The target is the alpha subunit of phenylalanyl-tRNA synthetase from Cytophagales, or possibly one domain of it: MKKDINFPQIEDVFVSVVKDDEGWKVYLLNRTDKSLETVMVTSKGYGVKDGKEQKTSVLRHMMPKIEAGEYALVEPIAEEVFHLNNEYWVSFFIDGQLYDKKYIFVPETIIKENLSFIPELKLQGVLHQ

The starting binder is a nanobody: DVQLQESGGGLVQAGGSLRLSCAASGSVDDFNSMGWWRQAPGKEREFVARIFAGGYTLLADSVKGRFTISIDSAENTLALQMNRLKPEDTAVYYCFARDETRYWGQGTQVTVSS

A model of the two together, with the target as the first chain:
Amino acid sequence: MKKDINFPQIEDVFVSVVKDDEGWKVYLLNRTDKSLETVMVTSKGYGVKDGKEQKTSVLRHMMPKIEAGEYALVEPIAEEVFHLNNEYWVSFFIDGQLYDKKYIFVPETIIKENLSFIPELKLQGVLHQ
Amino acid sequence: DVQLQESGGGLVQAGGSLRLSCAASGSVDDFNSMGWWRQAPGKEREFVARIFAGGYTLLADSVKGRFTISIDSAENTLALQMNRLKPEDTAVYYCFARDETRYWGQGTQVTVSS
């Protein structure tokens, strides 16, 4: 019986929800000095509204490579789901080492008060640490 | 159509310094980011340094503390100050700029002799 695999923690890889002229979009930002290889993102929304459970479809995205300092569009996101938990489970390799991290935008996260400048896109957005 | 032209490359002894410049045909302040990549013979192109709108910078671990990236808006240039050069820094250095599109320069050779 082998032990649980220890995944190293990820710093400098971020998920951001940004607003442009077409609406809101989710981006993955690579602020490391390395390429992210075989990037997988699984997104889902879930929560409770008016006493009822709500869930979105589970969507999966694959991006072969995100170079150092680059970004990738994950998916558009609609304001109608901002009241849910919007979860992004991200995995990738750096130099053959597997990393993963779950990013959750809880209700009240994607709001104007939390917008900041996202330099990579020259747009305003909410950056999940 | 954006054109990027590097200058400042050359031969230098280990421990020396060089300053690379990159002139752009468009305003350097209009890009989301600008930067430098390098390619040694027989190797893949590798990241060196990048500066984003607003002044945020990113440097490769191998050059942190030795290289500094900057934009001179008055001269409309991107610069890379390279100090304490090592033979491992020998490569063709490419200027890079990004808005919705990626733009690359033609490259300038830097050779560091031991």

The site on the target spans strand residues G69, E70, Y71, F117 and K122, and loop residues R31 to D33, E67, A68 and P119 to L121. Numbering runs sequentially along each chain, not by an antibody scheme. Every structure and every change in binding described here is a computational prediction that no measurement has confirmed.

## Mutant 1

If L58I and D99F were made in the starting nanobody, would binding suffer?

Yes, predicted binding falls sharply. In CDR2, L58 rests against the target's R31 and T32, while D99 in CDR3 only grazes the target's Y71. The mutant has no reliable docked structure, so the loss cannot be traced to either swap. Neither is kept.

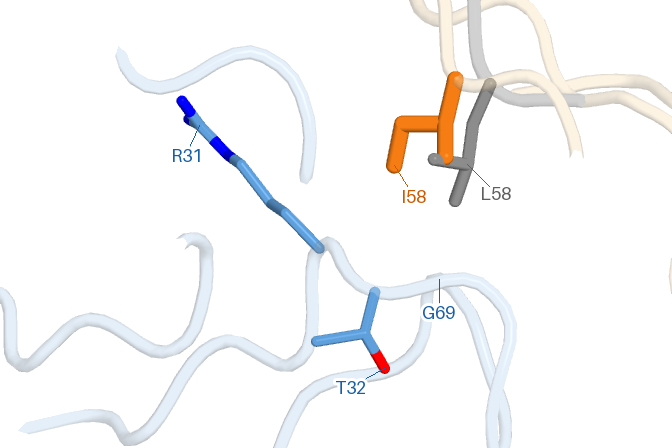
L58I is shown with the old side chain in gray, the new one in orange, and the target's R31, T32 and G69 in blue. In every panel, a dashed line is a polar contact in that particular model; the description keeps to bonds found in a majority of the models.

## Mutant 2

How does N32S, in CDR1, look for binding?

Unremarkable, with predicted binding about the same. Serine preserves the hydrogen bond to the target's E120 backbone and the contact with its K122, but gives up packing against E120, which seems to matter little. N32 stays.

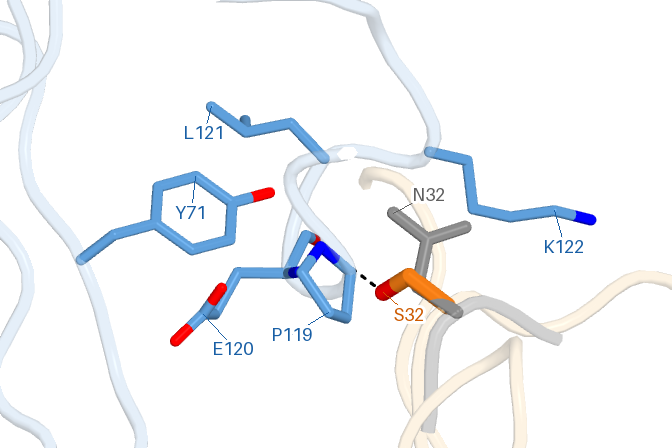
N32S appears with the target's Y71 and P119 to K122.

## Mutant 3

R50Y with D99W: good idea or bad idea for binding?

Bad idea; modelled binding drops steeply. R50 in CDR2 forms a salt bridge with the target's E70 and hydrogen bonds to its A68 and G69 backbone. Tyrosine lacks the charge for that bridge, which may be why no dependable complex emerges, though the bulky W99 could also contribute. Both swaps are discarded.

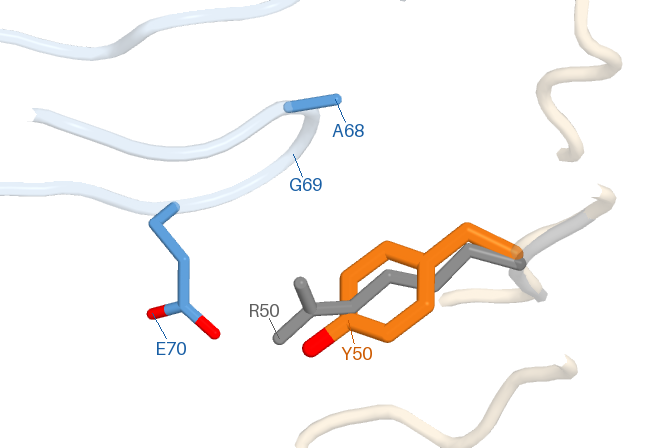
R50Y is laid onto the earlier design's pose, beside the target's A68, G69 and E70.

## Mutant 4

If Y56L were made in CDR2, would binding suffer?

No, it is predicted to improve. Both side chains lie against the target's R31, so the contacts do not explain the gain. Perhaps the smaller leucine fits better along the arginine's hydrocarbon stem. This becomes the best design so far.

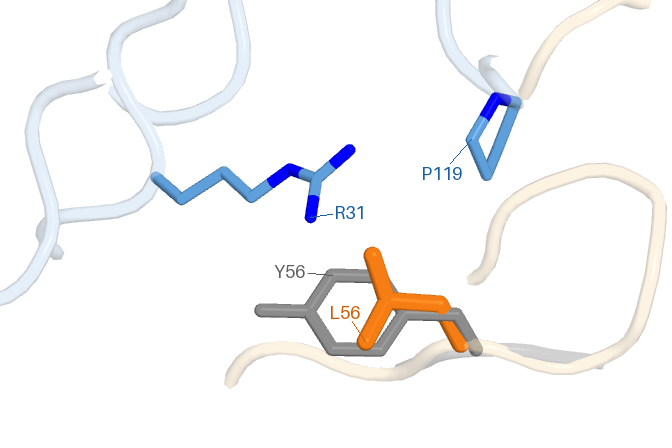
Y56L is drawn with the target's R31 and P119.

## Mutant 5

How do L58F and F96G look for binding?

Poor; computed binding deteriorates badly. L58 touches the target's R31, and F96 in CDR3 just brushes the target's E70. After the swaps, the nanobody cannot be placed with confidence. A ring at 58 might crowd the interface, and glycine at 96 might loosen CDR3. Neither carries forward.

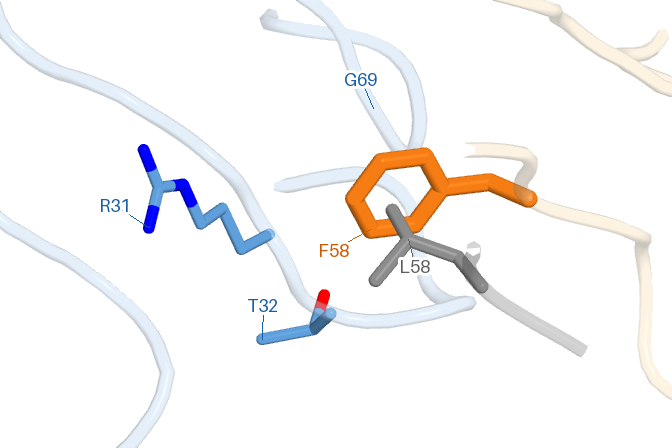
L58F is shown with the target's R31, T32 and G69.

## Mutant 6

L56Y with L58F: good idea or bad idea?

Bad idea; predicted binding is far weaker. Both leucines lean on the target's R31, and with aromatic rings in their places no convincing binding arrangement is found. The pair may be too bulky here, so the leucines remain.

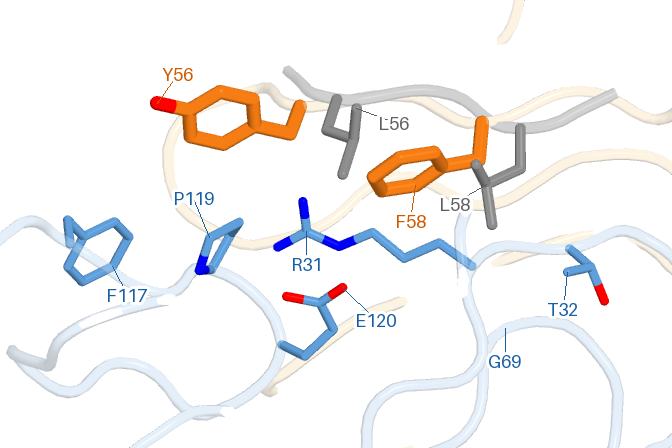
L58F and L56Y appear with target residues including R31, T32, G69 and P119.

## Mutant 7

If F52W were made in CDR2, would binding suffer?

Yes, the predicted loss is large. F52 nestles against the target's G69, P119 and E120, whereas the tryptophan mutant has no trustworthy fit. The double ring probably needs more room than this spot offers, and it is rejected.

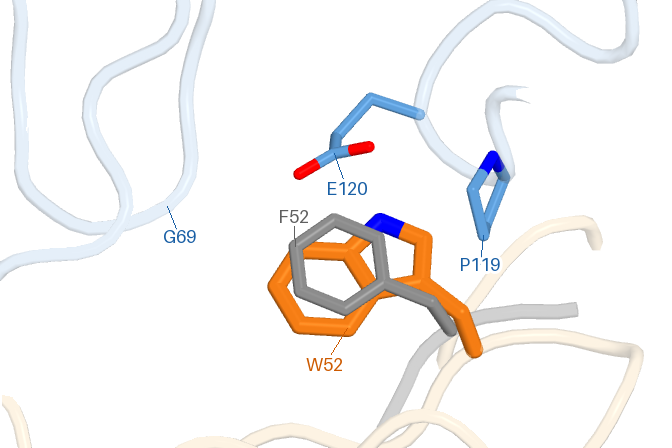
F52W is drawn with the target's G69, P119 and E120.

## Mutant 8

How do F52Y and R102K look for binding?

Promising: modelled binding improves. Y52 retains the phenylalanine's packing and adds a hydrogen bond to the target's G69 backbone, as its hydroxyl allows. In CDR3, K102 forms a salt bridge with the target's E67, where R102 pairs with the target's E70. Either swap could be responsible, and both join L56 in the best design so far.

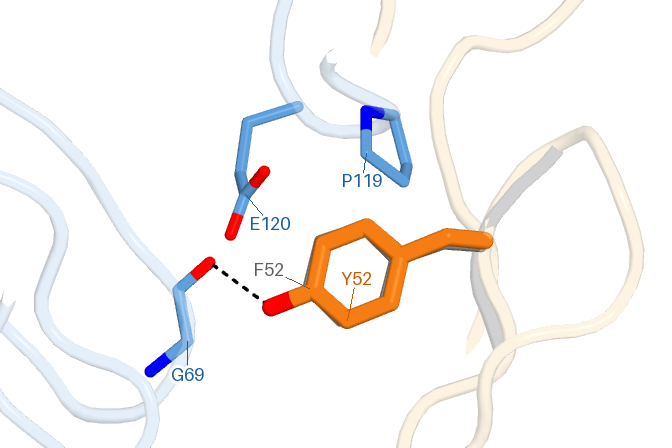
F52Y is shown with the target's G69, P119 and E120.

## Mutant 9

R50K with A53L: good idea or bad idea?

Bad idea; expected affinity plunges, and no reliable complex emerges. Lysine keeps the charge of R50 but lacks its broad guanidinium group, which may be needed to reach both E70 and the A68 backbone on the target. Leucine could also be too large where A53 meets the target's K122. Both swaps are dropped.

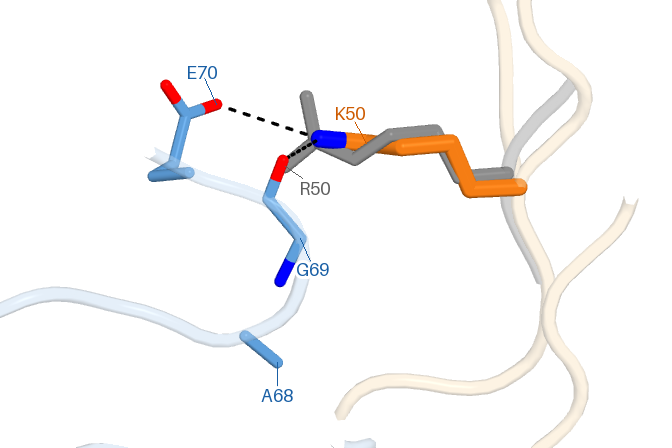
R50K appears with the target's A68, G69 and E70.

## Mutant 10

If G54D were made in CDR2, would binding suffer?

Yes, predicted binding weakens. Glycine scarcely reaches the target's F117, while aspartate presses against its F117 and P119. Added contact need not help: a charge beside these nonpolar residues probably sheds water without gaining a partner, and the loop may also need glycine's flexibility. G54 stays.

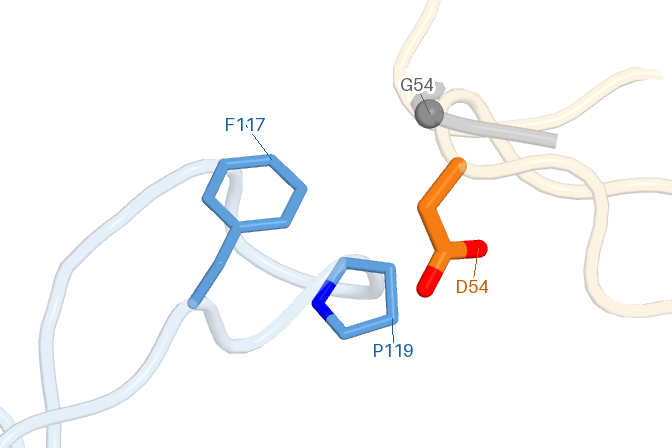
G54D is drawn with the target's F117 and P119.

## Mutant 11

How do N32S and E100L look for binding?

Unremarkable; computed binding hardly moves. S32 still touches the target's K122 but loses the hydrogen bond to its E120 backbone, and position 100 in CDR3 has no lasting contact either way. Elsewhere, the binder's R98 loses its hydrogen bond to the target's Y71. New packing may compensate, as the binder's A53 and R98 settle against the target's F117 and E70, respectively. This mutant is set aside.

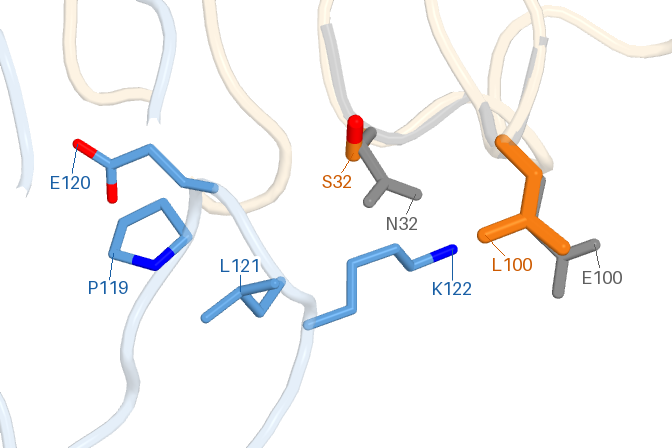
N32S and E100L are shown with the target's P119 to K122.

## Mutant 12

A53V with E100L: good idea or bad idea?

Good idea; predicted affinity rises. Alanine touches only the target's K122, while valine also reaches its nonpolar F117 and P119. The binder's D30 gains a backbone hydrogen bond to the target's K122, and its R98 gains packing against the target's Y71. L100 makes no stable contact, so valine seems the likelier contributor, though this pair does not isolate it. Both enter the best design so far.

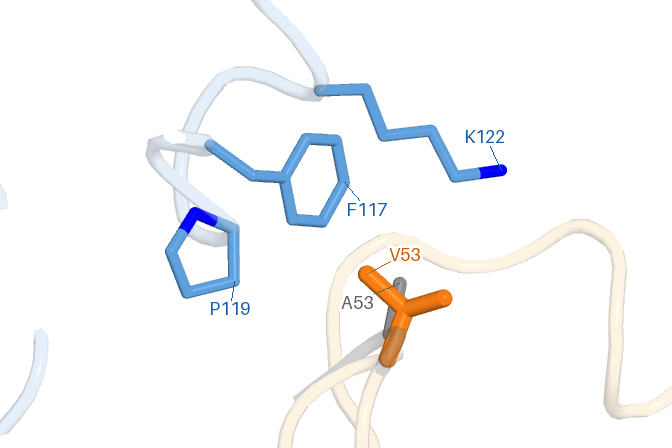
A53V appears with the target's F117, P119 and K122.

## Mutant 13

If V53M and L59K were made, would binding suffer?

Yes, modelled binding suffers greatly. Methionine holds on to the target's F117 and K122 but loses P119, suggesting that a long, flexible chain fits less snugly than valine. Position 59 in CDR2 only skims the target's D33 before and after, although lysine could still share the blame. Neither swap is kept.

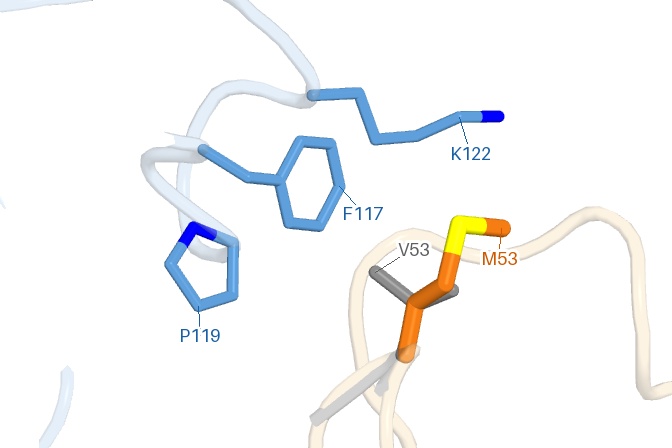
V53M is drawn with the target's F117, P119 and K122.

## Mutant 14

How do V53A and L56Y look for binding?

Poor; predicted binding is much worse. Alanine gives up the target's F117 and P119, keeping only K122, while tyrosine meets the target's R31 as leucine does. The result agrees with mutants 4 and 12 without showing what each reversal costs. V53 and L56 remain.

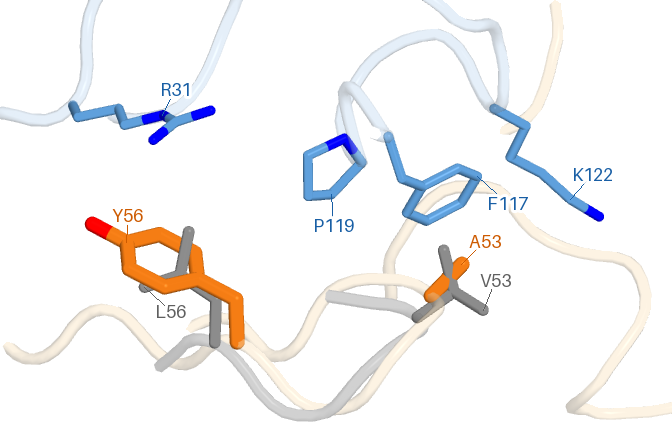
V53A and L56Y are shown with the target's R31, F117, P119 and K122.

## Mutant 15

L58F alone: good idea or bad idea?

Bad idea; computed binding drops sharply. Leucine fits against the target's R31 and T32, but phenylalanine leaves no credible docked structure, perhaps because its rigid ring crowds that loop. This swap could therefore be enough to account for mutants 5 and 6. L58 stays.

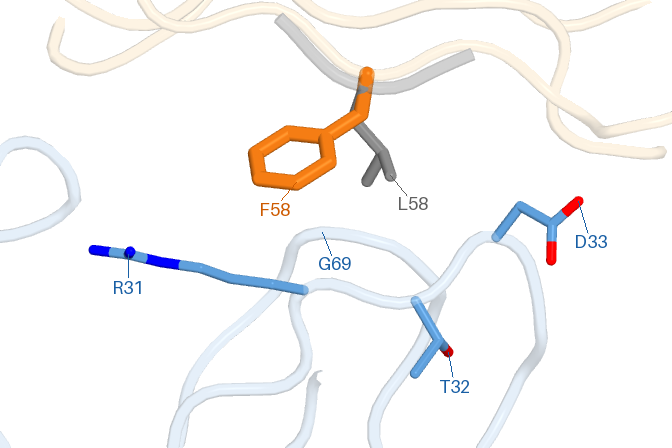
L58F appears with the target's R31, T32, D33 and G69.

## Mutant 16

If N32S were made in the best design so far, would binding suffer?

No, it is expected to hold roughly steady. Serine keeps the contact with the target's K122 and loses both the hydrogen bond and the packing with its E120. Those interactions appear dispensable, but with no clear gain, N32 is retained.

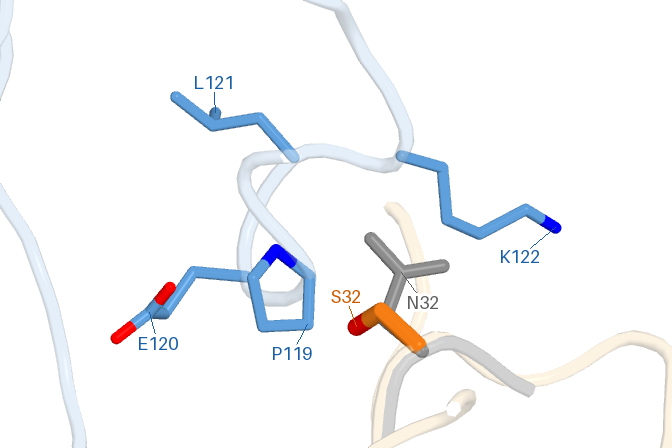
N32S is drawn with the target's P119, E120, L121 and K122.

## Mutant 17

How do F31W and L58V look for binding?

Poor; predicted binding deteriorates severely, and the nanobody's placement becomes uncertain. Valine may be too short to reproduce leucine's contact with the target's R31 and T32. F31 in CDR1 hardly meets the target's K122, but tryptophan there could distort the binder's loop. Both swaps are discarded.

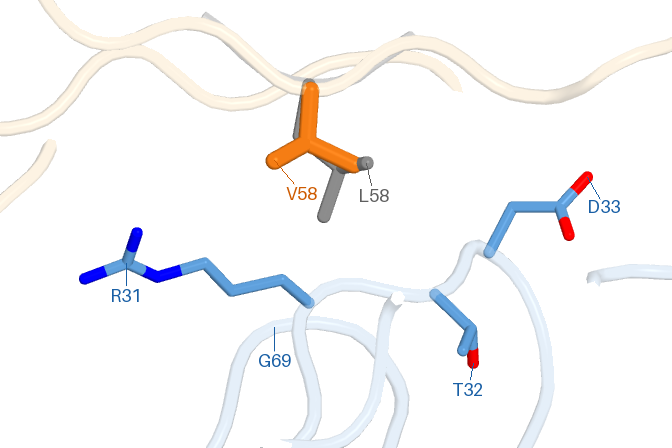
L58V is shown with the target's R31, T32, D33 and G69.

## Mutant 18

V53D: good idea or bad idea?

Bad idea; modelled binding drops. Aspartate still touches the target's K122 and adds a salt bridge to it, but loses valine's contact with the target's F117 and P119. The charge pair apparently does not repay the lost nonpolar packing, so V53 stays.

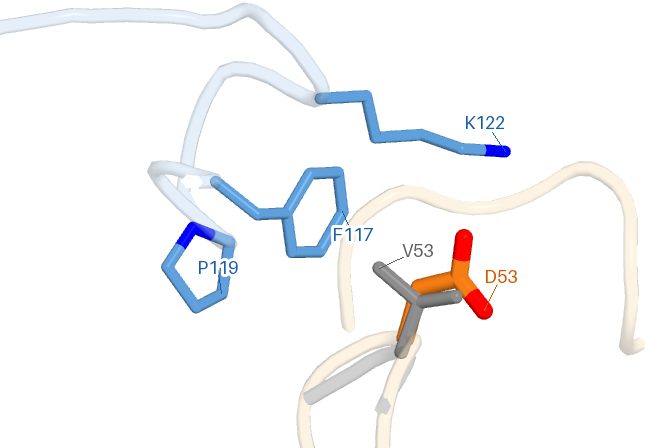
V53D appears with the target's F117, P119 and K122.

## What the target wants

The best design overall is mutant 12, which carries F52Y, A53V, Y56L, E100L and R102K and is predicted to bind far better than the start.

Its sequence is: DVQLQESGGGLVQAGGSLRLSCAASGSVDDFNSMGWWRQAPGKEREFVARIYVGGLTLLADSVKGRFTISIDSAENTLALQMNRLKPEDTAVYYCFARDLTKYWGQGTQVTVSS

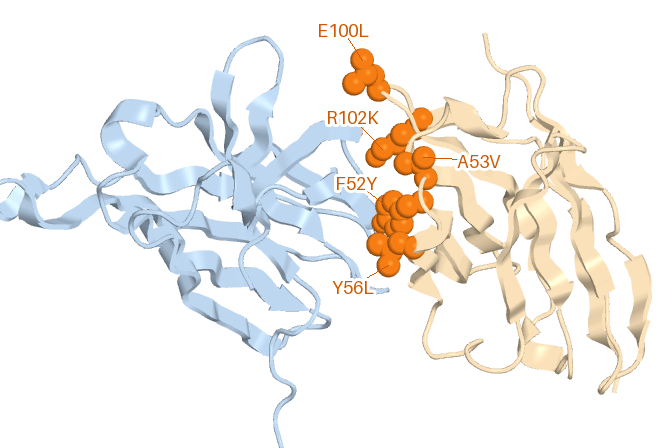
The whole final complex shows the target in pale blue and the binder in pale orange, with side chains that differ from the start as orange spheres.

The predictions favor closely fitting side chains in CDR2. Position 52 suits a single aromatic ring against the target's G69, P119 and E120, with tyrosine adding a backbone hydrogen bond. Position 53 suits compact, nonpolar valine against the target's F117, P119 and K122. Leucine is favored at 56 and 58, beside the target's R31. Every mutant that replaces L58 fares far worse, though only phenylalanine is tested alone.

The favored design also meets the target's acidic residues with positive charge: the binder's R50 and R98 pair with E70, and its R45 and K102 with E67. Arginine looks worth keeping at 50, although its replacements both come with a second swap. The binder's D30, F47 and D61 make contacts that go untested, while position 32 accepts asparagine or serine.

The predictions argue against tryptophan at 52, aromatic rings at 56 and 58, and aspartate at 53 or 54, where even a new salt bridge or extra contact does not make up for the change.